Biochemist: Which surface of this universal stress protein from Streptomycetaceae does the minibinder cover?

The target is: MVVVNHVTTGHRRIVVGADGSEHSLAALTYAFDQASLRDAELHAVHAWVHPGPHALVSAAQDAAAKEHRQALDEWLAPLREEHPDVEVVEHVPDEDPVLALARASDRADLLVVGSRGRGGFRGLALGSVSHHMLQFSQCPLAVVRP

The starting binder, 75 residues long, is: PSSEYAPPFIVKIKGKPILVVIDRKGNILFFRNEEINKIAEELGYDSNIKDFESVEEFEEFLEKYLDEVEEFFAQ

Computed backbone of the complex, before any changes:
């Protein structure tokens, strides 16, 4: 019995959500492997939400966005070294991660997110993002455990 | 090959069918729509479709089912 993980959509794009947690770093590792195997472009999405729904766009928000991009760069660095063949596109949108990932999945062959799980198969706890991606992902979904 | 995956199964969540595939490392893959039909033909299919009213109900089932998957790979 063979599980076929190939999709014929032809986007050649894999989207992965990243937040620096252990489970999201595992998701990044999985996504780089998949992007290499499929010869696909990897879109790493680190969505961040500033305090308060009415915060104004300002220099403080620009500085925060820069810090979040720097964090994403740091998380990606070792994986980029291991996978020099993978083209990576970075996204640090100032929006809810569920909305950002759902929109990004519309033009992707695979969406990759980490679970908020413990070791082994036991104690799977889907975090808010993976829980909602079961409903809202527009493409096949991989939930990765550390 | 089949040794890398537990037997796949189909569930319905809010009436929408989803093919669930769990690999040896415990990663969980979800496929919908046209992907389900193609994969089901290649893998065979389980006639025991479970119907869930919510994602929360499915998550509770999945947590318990992962224990069975772990045992499957331990054999």

Structural biologist: It covers a strand edge and a neighboring, largely hydrophobic loop and helix. Binder strand 3 pairs with the backbone of target L141 and V143, while binder helix 2 lies across target F121, L124, L126, H131 and L134. All structures and binding effects here are computed, not measured.

Biochemist: Each step mutates the best design so far, the parent sequence. What does V55I+V69A do?

Structural biologist: Computed binding is about unchanged, so the parent sequence stays. In helix 2, the larger I55 reaches target L134 and Q135 as well as H131, while A69 gives up a marginal contact with target F121. Binder L66 also leaves that loop, so gains and losses may cancel.

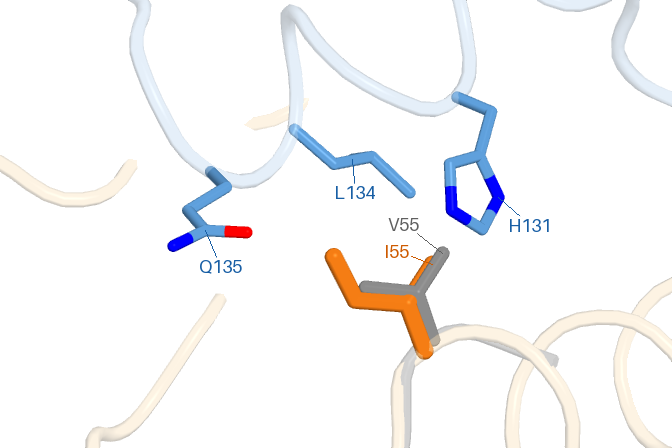
V55I beside target H131, L134 and Q135, with the old side chain gray, the new one orange and target residues blue. The close-ups each come from a single predicted structure, whose polar contacts are dashed; some don't hold up in repeat predictions, and the text doesn't count them.

Biochemist: How about S2N+I13V+R32K?

Structural biologist: It is predicted to impair binding. Loop residue K32 keeps arginine's hydrogen bonds to the backbone of target L134 and S137, and positions 2 and 13 have no stable contact before or after. Binder E35 leaves target P140, but the contacts offer no clear explanation.

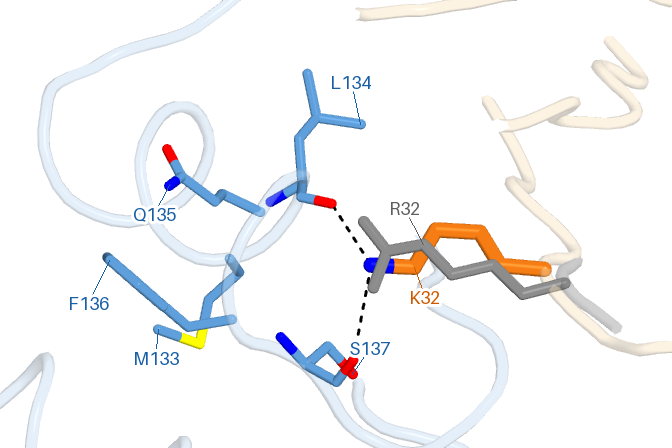
R32K with target residues M133 through S137.

Biochemist: And E59H+L66R+E70A, all in helix 2?

Structural biologist: Computed binding goes down sharply. E59 packs against target L126 and hydrogen-bonds to H131, whereas H59 meets only target A125. R66 and A70 both lose target F121, and R66 loses L124 too. A charge probably suits that greasy patch poorly, though the three effects cannot be separated.

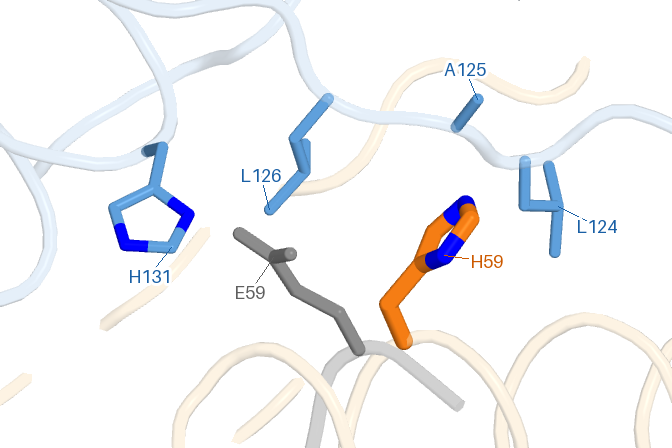
E59H near target L124, A125, L126 and H131.

Biochemist: What happens with P1S+E35D+V55I?

Structural biologist: This is predicted to improve binding, and it becomes the parent sequence. I55 rests on target H131 as valine does, the shorter D35 in helix 1 loses target P140, and position 1 stays free. The binder shifts, losing some helix 2 contacts with target F121 and L124, so the contacts do not explain the gain.

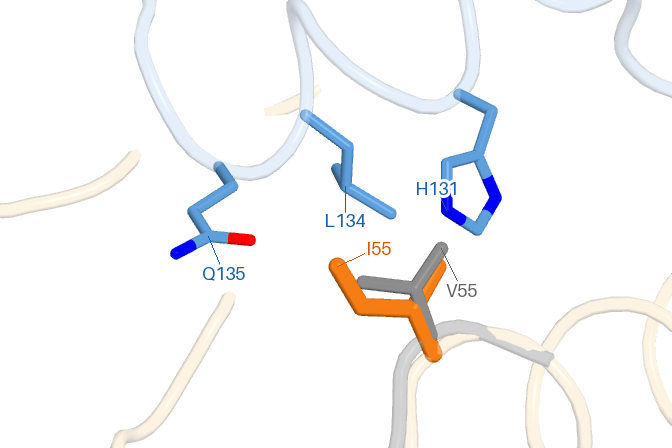
V55I with target H131, L134 and Q135.

Biochemist: What does F30Q+E59M do to that sequence?

Structural biologist: It makes a far poorer predicted binder. In strand 3, Q30 keeps the backbone pairing and adds a hydrogen bond to target L134, but loses phenylalanine's contact with target V143. M59 touches target H131 without hydrogen-bonding to it, and binder F58 leaves target L134 as the pose moves. Putting an amide among hydrophobic side chains is plausibly part of the cost.

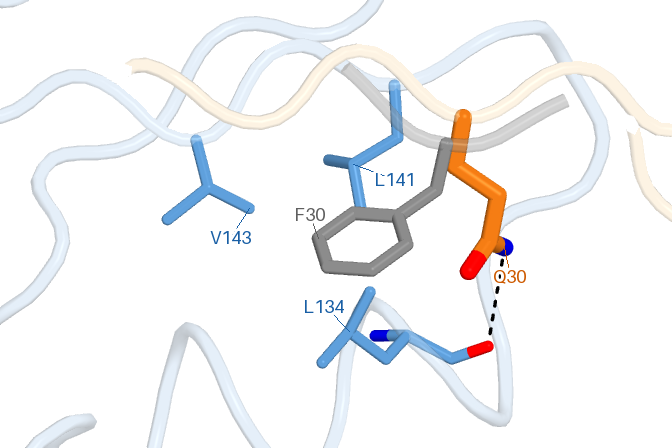
F30Q among target L134, L141 and V143.

Biochemist: And L29S+E56Q?

Structural biologist: The pair is predicted to be harmful. Position 29 only grazes target Y30, L141 and A142 with either side chain, while Q56 loosens the contact with target H131. That loosening may matter, or serine may support strand 3 less well.

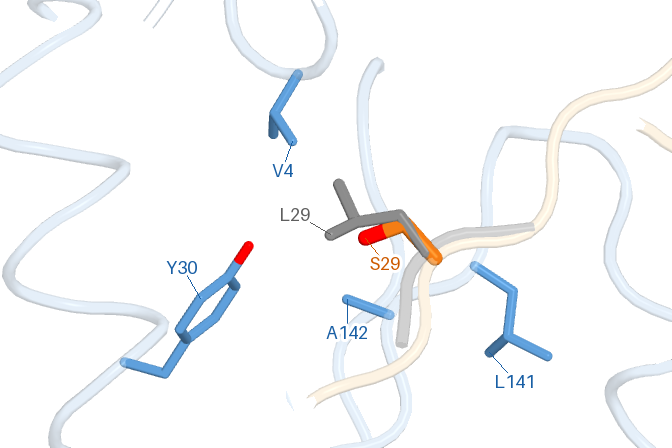
L29S near target V4, Y30, L141 and A142.

Biochemist: How does L29E+F31S+F58V fare?

Structural biologist: Computed binding goes down steeply. In a shifted pose, E29 meets target L110 and P140, and S31 still touches P140, but V58 no longer reaches target L134. Removing two aromatic rings probably costs hydrophobic burial that the new contacts cannot repay.

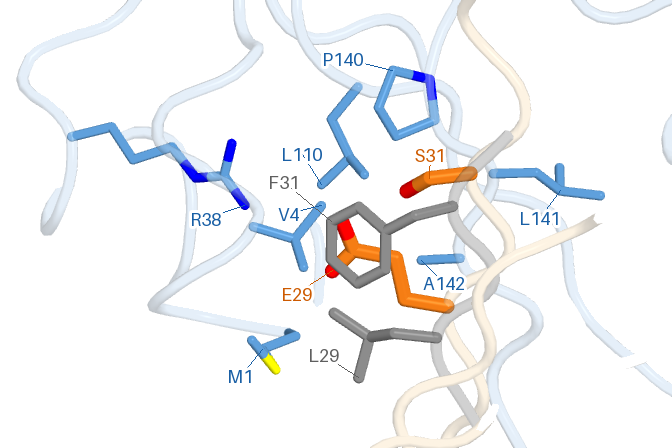
L29E+F31S with target residues including V4, L110, P140 and A142.

Biochemist: What about I39V+E63D?

Structural biologist: Computed binding goes up, and both mutations join the parent sequence. In helix 1, V39 meets target V7, where I39 has no lasting contact. E63 lies against target G123 and hydrogen-bonds to the L124 backbone; D63 moves along, lying against L124 and bonding to the A125 backbone. Binder Y5, I28 and V69 gain target M1, A125 and F121, respectively. The shorter side chains may let the binder settle into a snugger pose, but neither earns the credit alone.

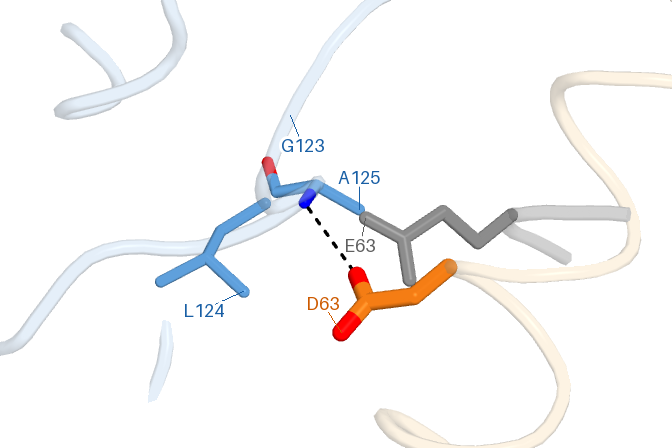
E63D beside target G123, L124 and A125.

Biochemist: What comes of D35N+E42Y in helix 1?

Structural biologist: It is a poorer predicted binder. In the parent's current pose, D35 touches target V7 and P140 and hydrogen-bonds to T8, and N35 does none of this. Y42 trades glutamate's packing against target V3 for a glancing contact with H6. Either could weaken the hold on the target's N-terminal segment.

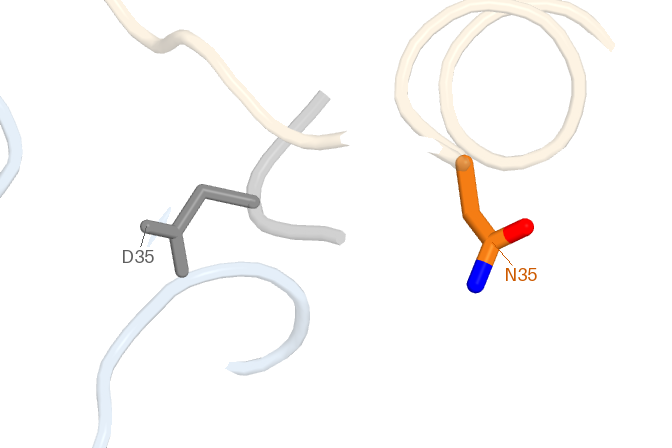
D35N, with the old binder laid onto the new pose and no target residue near enough to draw.

Biochemist: And S2N+S3Y+F31Y?

Structural biologist: These are predicted to be harmless, but are not carried forward. Y31 keeps the ring's packing against target V4 and P140 and adds a hydrogen bond to the V4 backbone, while binder Y5 loses target M1. Positions 2 and 3 remain off the interface.

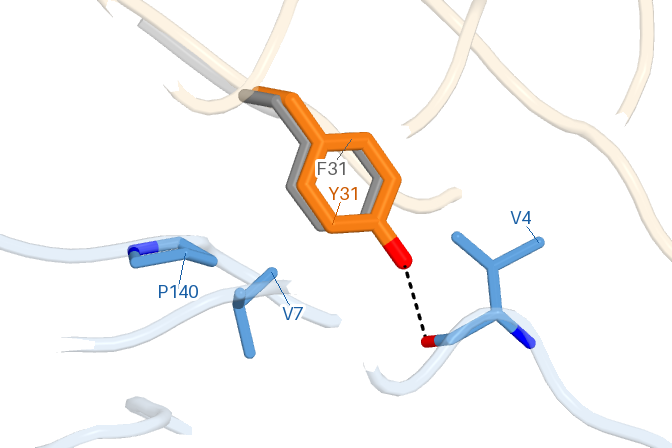
F31Y with target V4, V7 and P140.

Biochemist: What is the effect of S2P+E59S+V69A?

Structural biologist: This step is predicted to impair binding. Position 2 stays free, S59 loses target H131 and only brushes L126, and A69 loses target F121. The pose shifts, and binder E70 and F73 leave F121 too, suggesting that helix 2 loosens in two places at once.

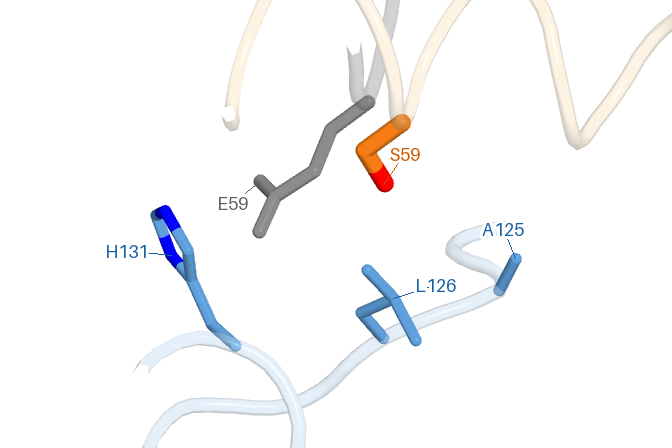
E59S near target A125, L126 and H131.

Biochemist: How about R32Y+I55L+E59Y?

Structural biologist: It is predicted to be very harmful. Y32 gains target C139 and P140 but drops the hydrogen bond to S137. L55 moves from target H131 and Q135 to L134, and Y59 bonds to the backbone of target H131 in place of glutamate's bond to that residue. Binder I28, F30 and E56 each lose a contact, so the bulky rings may disturb the surrounding fit.

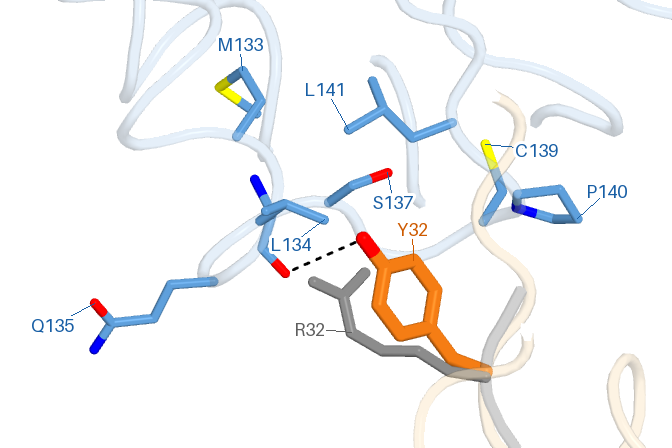
R32Y with target residues including L134, S137, C139 and P140.

Biochemist: And G26D+E59R?

Structural biologist: Computed binding goes down. Position 26 in strand 3 skims the target either way, while R59 keeps target L126 but loses H131. Binder V69 and E70 also come off target F121. The missing hydrogen bond may contribute, though replacing glycine could also strain the backbone.

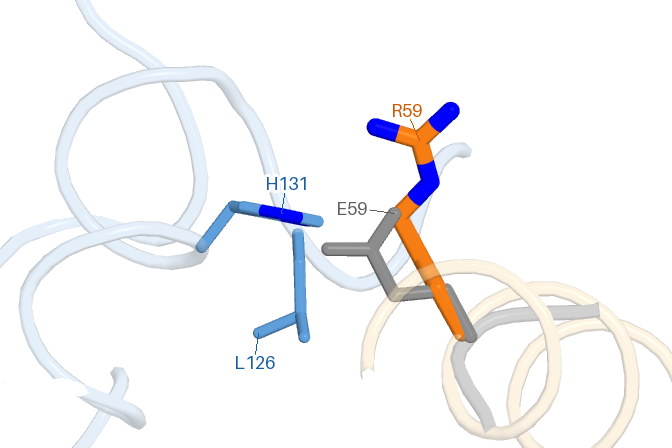
E59R beside target L126 and H131.

Biochemist: What does L29I+F31V give?

Structural biologist: It gives a poorer predicted binder. I29 keeps target A142 and adds V4, while V31 keeps target P140 and swaps V4 for V7. Branched residues usually suit strands, but here the binder moves, and its I28 and F30 lose target A125 and L126. The ring at 31 may help set the pose.

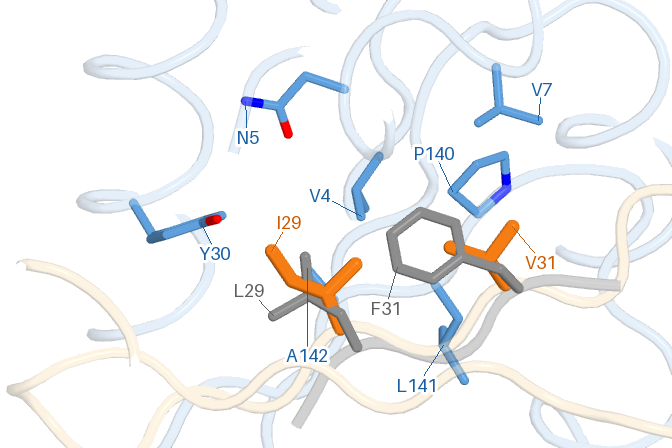
L29I+F31V with target residues including V4, V7, P140 and A142.

Biochemist: What about S2N+F31Y+R32K?

Structural biologist: Computed binding holds roughly level, and the parent sequence stays. N2 is off the interface, Y31 retains target P140 but not V4, and K32 preserves both backbone hydrogen bonds. Since S2N and R32K are tolerated here, I13V becomes a suspect in their earlier combination, although the parent differs.

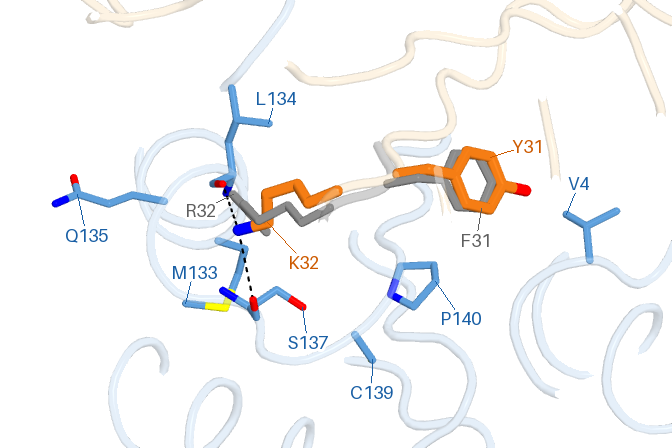
F31Y+R32K with target residues including V4, L134, S137 and P140.

Biochemist: How does S3Y+E59S turn out?

Structural biologist: It is predicted to be harmless, without displacing the parent sequence. Position 3 remains free. S59 again loses the hydrogen bond to target H131, but now binder E56 forms one, which may compensate. E59 itself therefore seems replaceable in some settings.

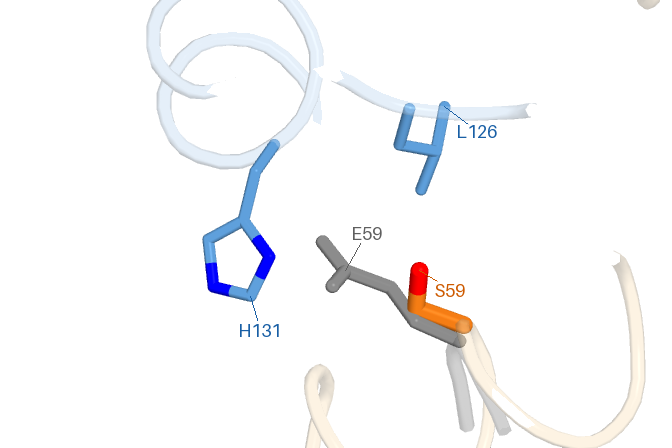
E59S with target L126 and H131.

Biochemist: And E4P+R32K?

Structural biologist: Computed binding hardly moves, so neither mutation is kept. In the N-terminal loop, P4 loses a faint contact with target M1. K32 bonds to the backbone of target L134 and S137, like arginine, and adds Q135. Either flexible cation appears to suit these carbonyls at the end of the helix.

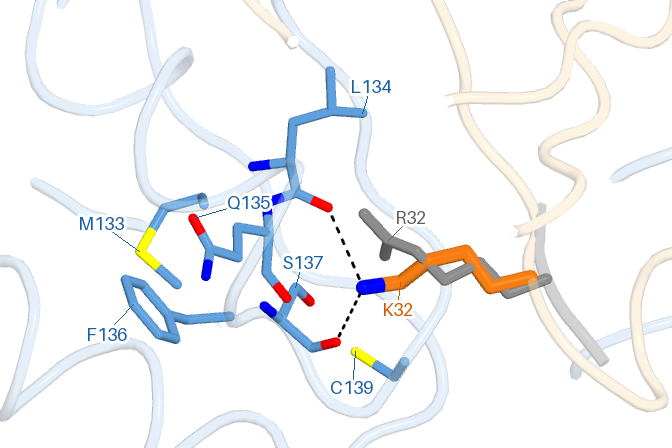
R32K with target M133 through S137 and C139.

Biochemist: Which design is best overall?

Structural biologist: The one carrying P1S+E35D+I39V+V55I+E63D. It is a far better predicted binder than the start, with a confidently modelled interface.

Its sequence is: SSSEYAPPFIVKIKGKPILVVIDRKGNILFFRNEDINKVAEELGYDSNIKDFESIEEFEEFLDKYLDEVEEFFAQ

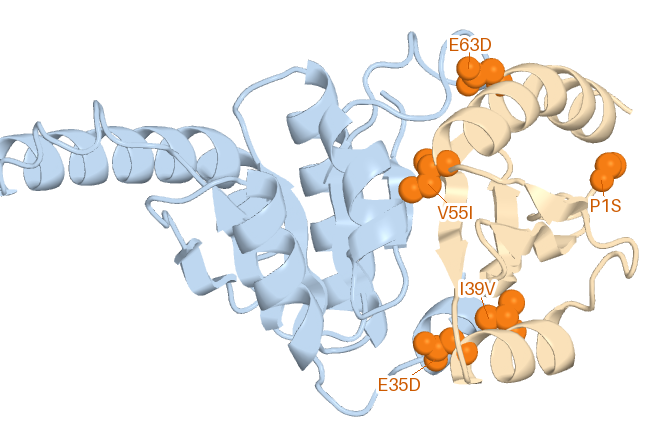
The whole final complex, with the target pale blue, the binder pale orange and side chains that differ from the start as orange spheres.

Biochemist: So what does this target want from a binder?

Structural biologist: The predictions favor a paired strand flanked by hydrophobic packing. Binder I28 and F30 hydrogen-bond to the backbone of target V143 and L141. The rings of binder F30 and F58 cover target L134, and phenylalanine or tyrosine at 31 covers target P140. Along helix 2, L66, V69, E70 and F73 gather around target F121, while in helix 1, V39 and E42 meet target V7 and V3.

Around that core, they favor arginine or lysine at 32 for the backbone of target L134 and S137, and aspartates at 35 and 63 for target T8 and the A125 backbone. Target H131 is served by I55 for packing and by a glutamate at 59, or perhaps 56, for a hydrogen bond.

Because the mutations come in groups, these preferences are inferences. Still, the predictions argue against small or polar replacements for the interface aromatics, tyrosines at 32 and 59 together, and combinations that loosen helix 2 from both target H131 and F121.